Designing a minibinder against galactose oxidase

The target is galactose oxidase from Rhizophagus irregularis, possibly just one domain of it.

Target sequence: MIVFDTISLTWSTGSTINAPSPRLSYTATLLSNGIIVFIGGIETNDVDINQLALYDTKVNKWSLMTARGVTLENRNSHSAVLTPDERIIIFGGL

The site spans several strands and their neighboring loops. It includes the stretch from Met1 to Trp11, along with Tyr26, Ala28, Leu30, Ile36, Phe38 and Thr57. The binder has 68 residues and faces it with two strands and two helices.

Starting binder: MSEAQLRELFRRAERVHRRAVREEYRRTGKPPSFQFIADEKRQPIYLTGPVPAALMKKLTDFVKEFKQ

Backbone model:
Amino acid sequence: MIVFDTISLTWSTGSTINAPSPRLSYTATLLSNGIIVFIGGIETNDVDINQLALYDTKVNKWSLMTARGVTLENRNSHSAVLTPDERIIIFGGL
Amino acid sequence: MSEAQLRELFRRAERVHRRAVREEYRRTGKPPSFQFIADEKRQPIYLTGPVPAALMKKLTDFVKEFKQ
Repeated sequence: MIVFDTISLTWSTGSTINAPSPRLSYTATLLSNGIIVFIGGIETNDVDINQLALYDTKVNKWSLMTARGVTLENRNSHSAVLTPDERIIIFGGL
Repeated sequence: MSEAQLRELFRRAERVHRRAVREEYRRTGKPPSFQFIADEKRQPIYLTGPVPAALMKKLTDFVKEFKQ
């Protein structure tokens, strides 16, 4: 995570503690509560789309969450859209 | 900065980032390894993955011009 402070014009690195491994073709969605949700992508293999990496921008911390409900197949290069009721719709991908 | 100024800053920064993503895809044929994540009502700007130094410079210069 790289952070650009537009007031001080400084670049800084967010926490690496519990940060997910580098990925390609994932989606990252900022929720209204300041949490960034990372979905899918590819490391060596497709990332488990039901295991969500969360970055809390307010406290600079990573955490993991397991999505509940219907299990989706892992995917990368997909699209994600945040709905007004704070749900994330995933579509497309490989 | 006012809320309106922050919105305009983020719109312009998003365009810079979107162009960089398109150029990276054109050169490599692969999806980009970095993503721009911003809250239009607030700073800072968050970027994930390795960020090209050229993009960092463009964004820095853009914000400097905007704050004049």

All structures and outcomes here are computed, not measured, and real binding may differ. Every mutation is in the binder, and each variant is made from and compared with the template, the best design so far.

Variant 1. How would Leu9→Arg + Ile37→Asp change engagement with the target? Prediction: it weakens. In the template, Leu9 on the first helix touches target Thr6, and Ile37 on the first strand rests against target Ala28, Leu30 and Ile36. The variant cannot be placed reliably. Burying a charge in that greasy patch is probably costly, though Arg9 may share the blame.

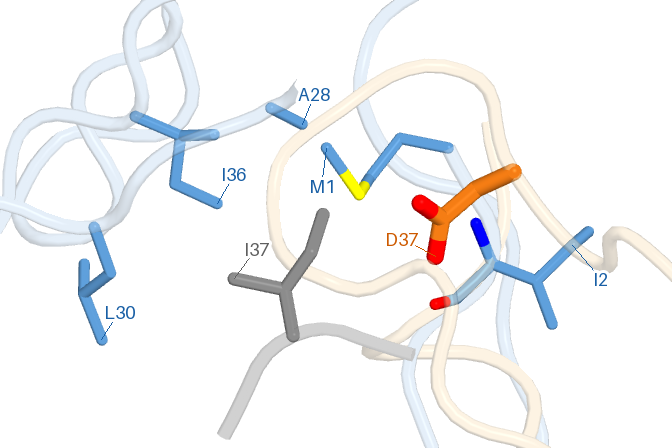
Ile37→Asp laid onto the template's pose near target Ala28, Leu30 and Ile36, with the old side chain gray, the new one orange and target residues blue. In every panel, a dashed line is a polar contact in that particular model; the text goes by what most predictions agree on, which may be fewer bonds.

Variant 2. Would Leu47→Ile + Thr48→Asp + Lys67→Arg be a step backward? Prediction: no, a step forward, and this becomes the template. On the second strand, Ile47 keeps the backbone pairing with target Ile2 and the contact with Trp11. Asp48 retains a hydrogen bond to target Tyr26 and touches Phe38, but leaves Met1. On the second helix, Arg67 still bonds to the backbone of target Thr6 and Ile7, and now also leans against Ile7. The credit cannot yet be divided.

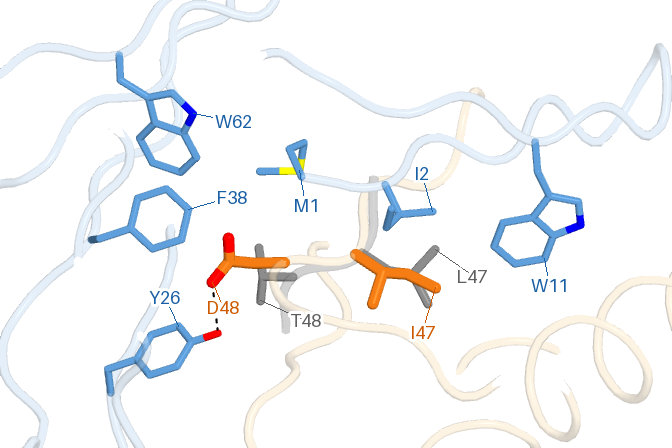
Thr48→Asp and Leu47→Ile with target Ile2, Trp11, Tyr26 and Phe38.

Variant 3. What change in affinity follows Ile47→Leu + Met56→Arg + Lys64→Arg? Prediction: it holds about steady, so the template stays. Leu47 makes the same contacts as isoleucine. On the second helix, Arg56 still meets target Trp11 and Arg64 still meets target Leu9, plausibly through their hydrocarbon stems. Leucine and isoleucine look interchangeable at 47, which hints that the previous gain came from 48 or 67.

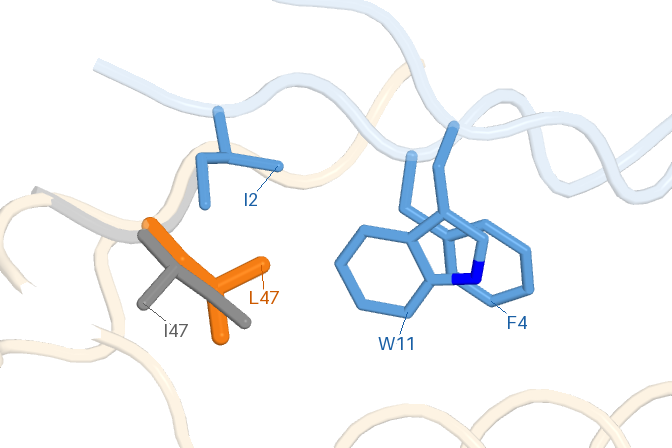
Ile47→Leu with target Ile2, Phe4 and Trp11.

Variant 4. How does Thr60→Ile + Arg67→His alter the interaction? Prediction: it is diminished. On the second helix, Ile60 trades a hydrogen bond to target Trp11 for nonpolar contact with Phe4 and Trp11. The shorter His67 keeps the bond to target Thr6 and gains contact with Leu9, but no longer bonds to the Ile7 backbone. Either lost hydrogen bond could matter.

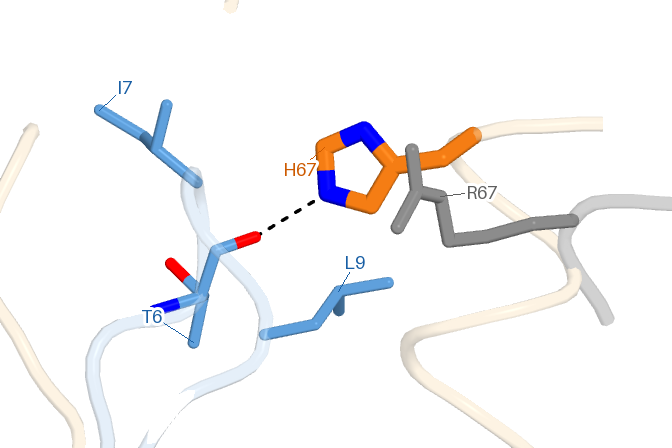
Arg67→His with target Thr6, Ile7 and Leu9.

Variant 5. Does Tyr46→His + Ile47→Phe compromise binding? Prediction: yes. His46 touches the same target residues as tyrosine, Met1, Val3, Ile36 and Thr57, and Phe47 keeps its hold on target Ile2 and Trp11. The contacts do not explain the decline. Histidine may be too polar for those neighbors, or phenylalanine too bulky.

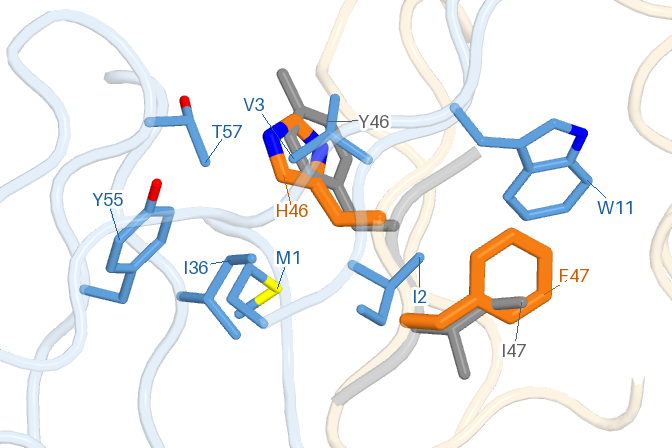
Tyr46→His and Ile47→Phe with target Met1, Ile2, Val3, Trp11 and Ile36.

Variant 6. What would Ser33→Ala + Ala38→Glu + Ile47→Arg do to engagement? Prediction: it weakens greatly, and no dependable complex emerges. In the template, Ser33 only brushes target Arg23 and Leu24, and Ala38 brushes target Leu30, whereas Ile47 belongs to the central strand pairing. A charge replacing its contact with target Trp11 is a likely culprit, though Glu38 also brings a charge near a nonpolar surface.

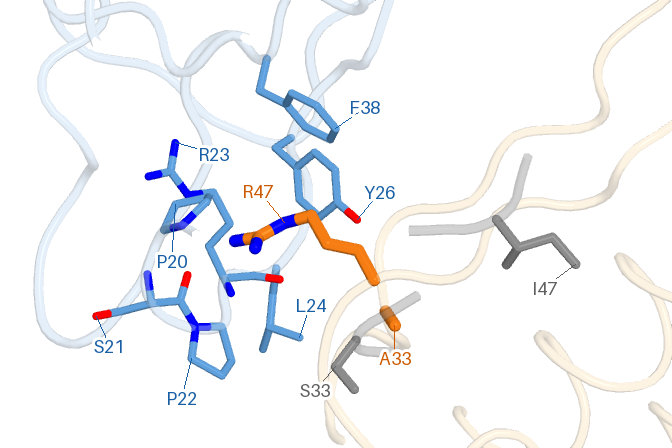
Ile47→Arg and Ser33→Ala laid onto the template's pose, with target Arg23, Leu24, Tyr26 and Phe38.

Variant 7. Would Pro32→Thr + Asp48→Leu set the binder back? Prediction: yes, binding worsens. Loop position 32 just grazes target Leu24 before and after. Leu48 nestles among target Tyr26, Phe38 and Trp62, but cannot make aspartate's hydrogen bond to Tyr26. That polar link may be worth more than extra nonpolar contact, although losing the rigid proline could also count.

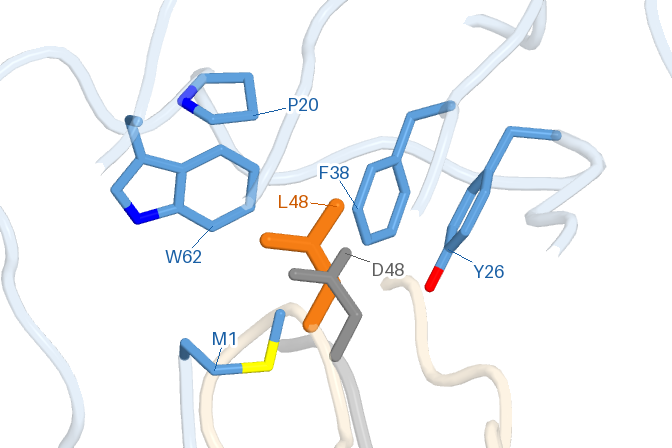
Asp48→Leu with target Tyr26, Phe38 and Trp62.

Variant 8. Where does affinity go with Gln43→Leu + Gly49→Ile? Prediction: it falls sharply, with no trustworthy placement on the target. Gln43, on the second strand, hydrogen-bonds to target Asp5 and Thr6 in the template, and leucine's side chain cannot. Gly49 lies in a loop skimming target Ile2, where a branched residue may strain the backbone. The two effects cannot be separated.

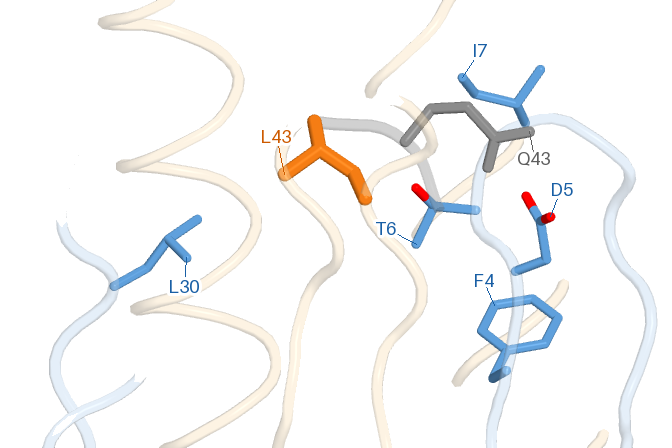
Gln43→Leu with target Asp5, Thr6 and Ile7.

Variant 9. What effect has Asp48→Met + Val51→Ser on the interaction? Prediction: it is diminished, and the binder's position becomes uncertain. Methionine lacks the carboxylate that bonds to target Tyr26, while serine removes the nonpolar loop side chain that covers target Ile2. Once more, a decline accompanies the loss of Asp48, and once more another mutation comes with it.

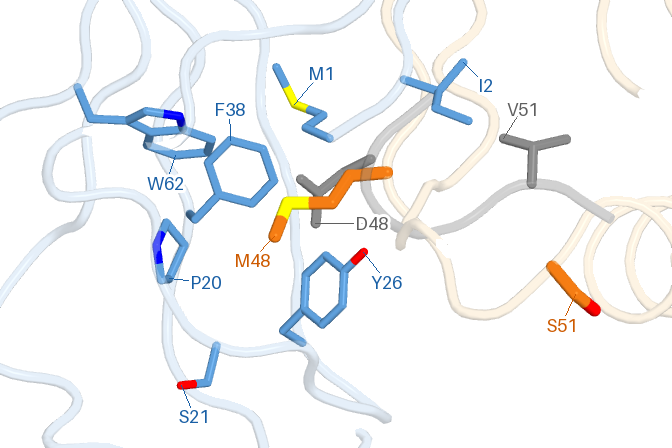
Asp48→Met and Val51→Ser with target Ile2, Tyr26 and Phe38.

Variant 10. Is binding compromised by Lys41→Arg + Pro44→Arg? Prediction: no, it is much stronger, and this becomes the template. Loop position 41 has no lasting target contact either way. Pro44 sits against target Val3, whereas Arg44 only skims Val3 through Thr6. Binder Phe10 gains contact with target Thr6, and Gln43 loses hydrogen bonds to target Asp5 and Thr6. These contacts hardly explain so large a gain. Proline lacks a backbone NH and suits strands poorly, so removing it may steady the second strand.

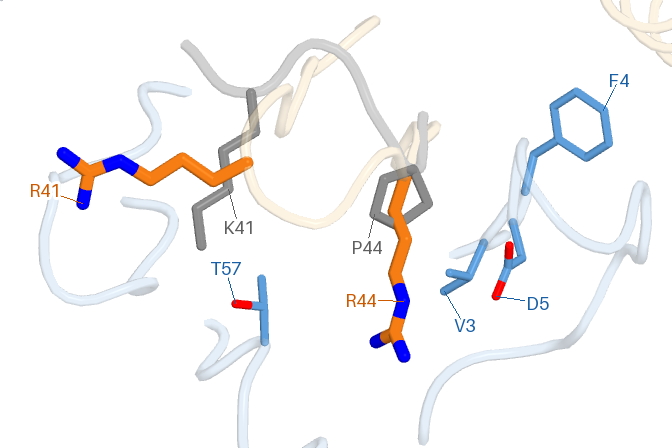
Pro44→Arg and Lys41→Arg with target Val3, Phe4, Asp5 and Thr57.

Variant 11. How would Gln35→Tyr + Lys64→Arg affect engagement? Prediction: it is essentially unchanged, and the template stays. On the first strand, Gln35 bonds to the backbone of target Tyr26 and touches Tyr26 and Ala28. Tyr35 leaves Ala28 but still lies against Tyr26 and bonds to the target Ser25 backbone instead, apparently a fair exchange. Arg64 keeps the contact with target Leu9.

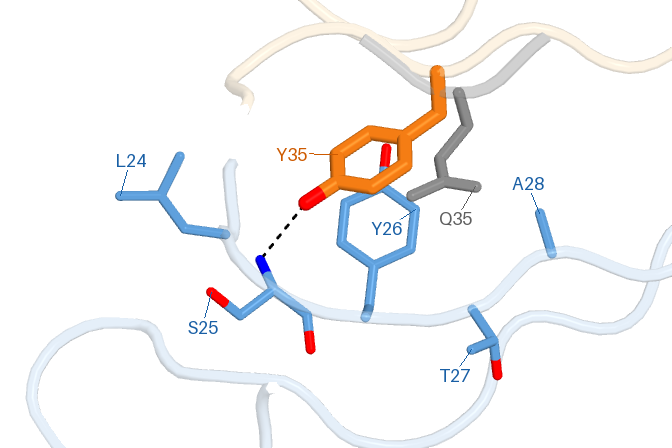
Gln35→Tyr with target Ser25, Tyr26 and Ala28.

Variant 12. Would Gln35→Gly + Tyr46→Trp + Leu59→Arg be a step backward? Prediction: yes, a large one, leaving no credible binding arrangement. Glycine removes the side chain that reaches target Tyr26. Tryptophan may crowd the space tyrosine fills by target Met1, Val3 and Ile36. Arginine puts a charge where Leu59, on the second helix, meets target Trp11. Any of these could be responsible.

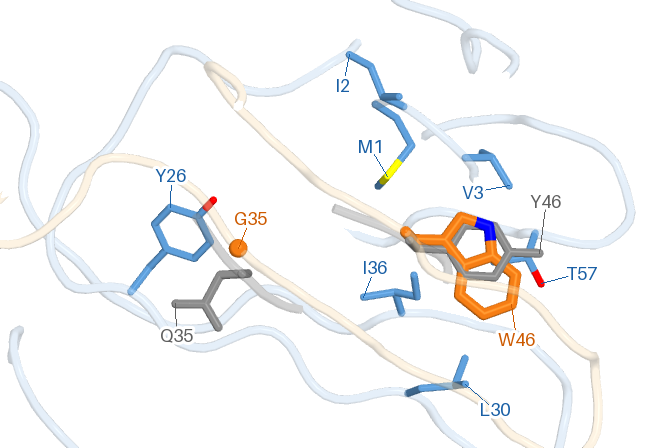
Tyr46→Trp and Gln35→Gly with target Met1, Val3, Tyr26 and Ile36.

Variant 13. What happens to affinity with Ser33→Gly + Thr60→Ile? Prediction: it holds about steady, and neither mutation is kept. Gly33 loses the loop's backbone hydrogen bond to target Tyr26. Ile60 again swaps its bond to target Trp11 for contact with Phe4 and Trp11. Since isoleucine is tolerated here, His67 becomes the likelier cause of the decline in variant 4, though the template has changed since.

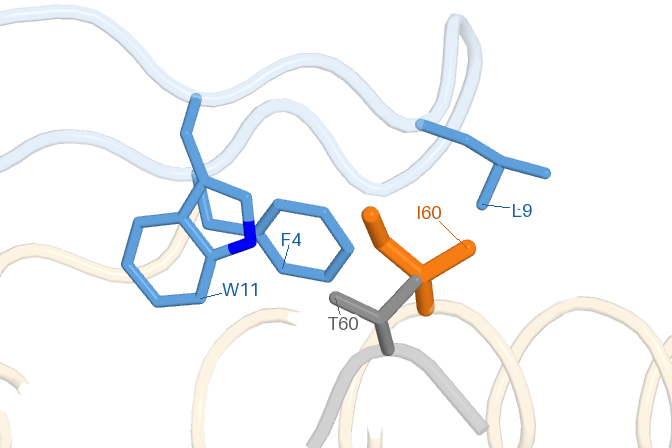
Thr60→Ile with target Phe4, Leu9 and Trp11.

Variant 14. How does Ala38→Gly + Lys64→Arg alter the interaction? Prediction: it is about the same, so the template stands. Position 38 makes only glancing contact with target Leu30, with or without its methyl group. Arg64 lies against target Leu9 as lysine does, so either long, basic side chain seems to serve.

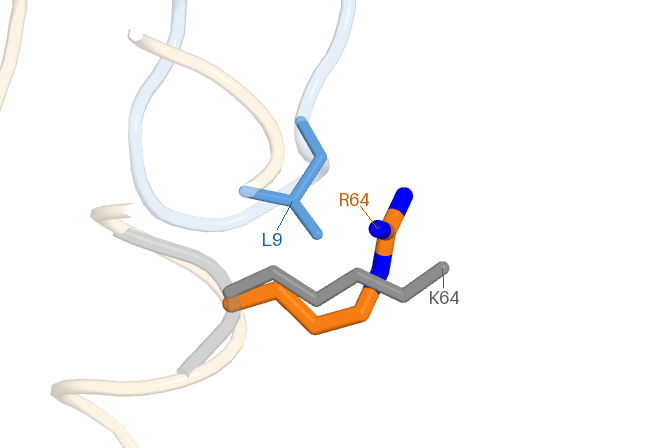
Lys64→Arg with target Leu9.

Variant 15. Does Ala20→Phe + Arg42→Gln compromise binding? Prediction: no, it strengthens it, and this becomes the template. Position 20, on the first helix, makes no persistent target contact either way. In the loop, Arg42 lies against target Lys58, pairing like charges, whereas Gln42 hydrogen-bonds to target Thr57. Binder Arg44 also gains a bond to the Thr57 backbone and firmer contact with target Val3. Trading repulsion for hydrogen bonds is a plausible explanation, though Phe20 may help indirectly.

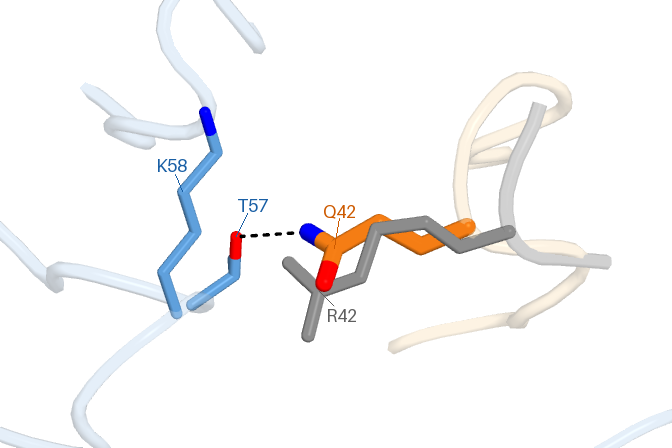
Arg42→Gln with target Thr57 and Lys58.

Variant 16. How would Gln42→Ser + Arg44→Leu + Asp48→Tyr change engagement? Prediction: it weakens. Ser42 and Leu44 both give up their hydrogen bonds to target Thr57, though Leu44 touches target Val3 and Asp5. Tyr48 reaches further, to target Pro20 and Trp62, and keeps a backbone bond to Tyr26, but loses aspartate's side-chain bond to it. The broader contact apparently fails to repay the lost polar links.

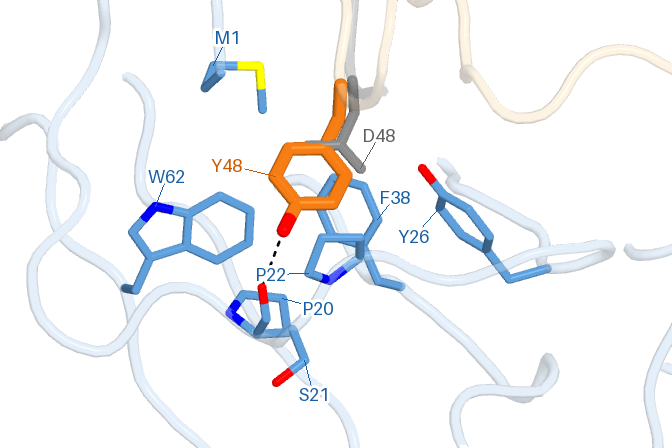
Asp48→Tyr with target Pro20, Tyr26, Phe38 and Trp62.

Variant 17. Would Gln35→Asn + Ile47→Phe + Met56→Gln cost the binder ground? Prediction: yes, binding worsens. Asn35, shorter than glutamine, loses the backbone bond to target Tyr26 and scarcely reaches that residue. Gln56 stays by target Trp11 but loses Ile2. Phe47 preserves its contacts, yet appears in a weaker variant again, so its bulk remains suspect.

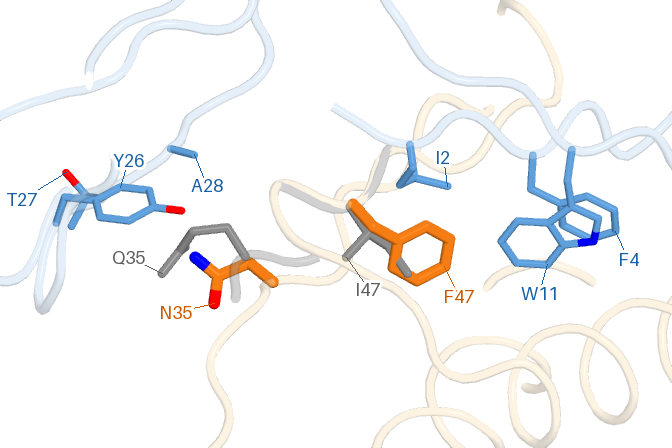
Ile47→Phe and Gln35→Asn with target Ile2, Trp11, Tyr26 and Ala28.

Variant 18. What change in affinity follows Ile45→Glu + Arg67→Asn? Prediction: it falls steeply, and the binder shifts on the target. On the second strand, Glu45 keeps the backbone pairing with target Phe4 but loses isoleucine's side-chain contact with Phe4 and Thr6. Asn67 loses the bond to the target Thr6 backbone and the contact with Ile7. Backbone pairing seems insufficient without suitable side chains around it.

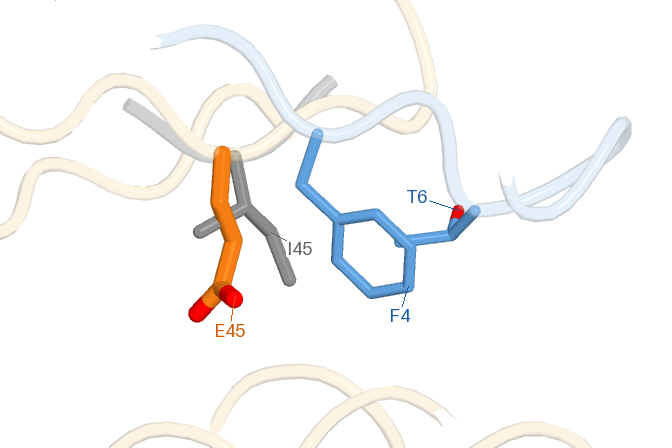
Ile45→Glu with target Phe4 and Thr6.

The best design is variant 15, predicted to bind far better than the start. It carries Ala20→Phe + Lys41→Arg + Arg42→Gln + Pro44→Arg + Leu47→Ile + Thr48→Asp + Lys67→Arg.

Final binder: MSEAQLRELFRRAERVHRRFVREEYRRTGKPPSFQFIADERQQRIYIDGPVPAALMKKLTDFVKEFRQ

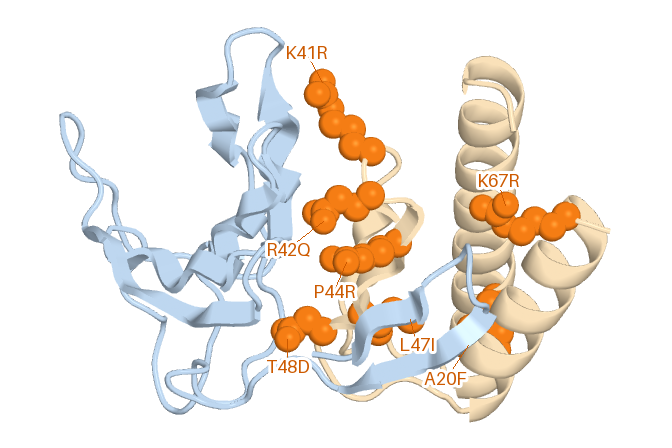
The final complex, with the target pale blue, the binder pale orange and side chains that differ from the start as orange spheres.

What does this target want from a binder? Because the mutations came in groups, each preference is an inference. The predictions favor a binder strand that pairs with target Ile2, Phe4 and Thr6, with aliphatic side chains at 45 and 47 against target Phe4 and Trp11, and tyrosine at 46 over target Met1, Val3 and Ile36. Binder Ile37 covers target Ala28, Leu30 and Ile36, while Val51 and Leu59 add nonpolar contact with target Ile2 and Trp11.

Around this core, they favor polar side chains that reach their partners: Asp48 and Gln35 at target Tyr26, Gln42 and Arg44 at target Thr57, and Arg67 at the target Thr6 backbone. There is some latitude, with tyrosine tolerated at 35, isoleucine at 60, and arginine at 56 and 64.

They argue against proline at 44, a positive charge at 42, charges at 37, 45, 47 or 59, and shorter side chains at 35 or 67. They also disfavor phenylalanine at 47 and large nonpolar residues at 48, even where these touch more of the target.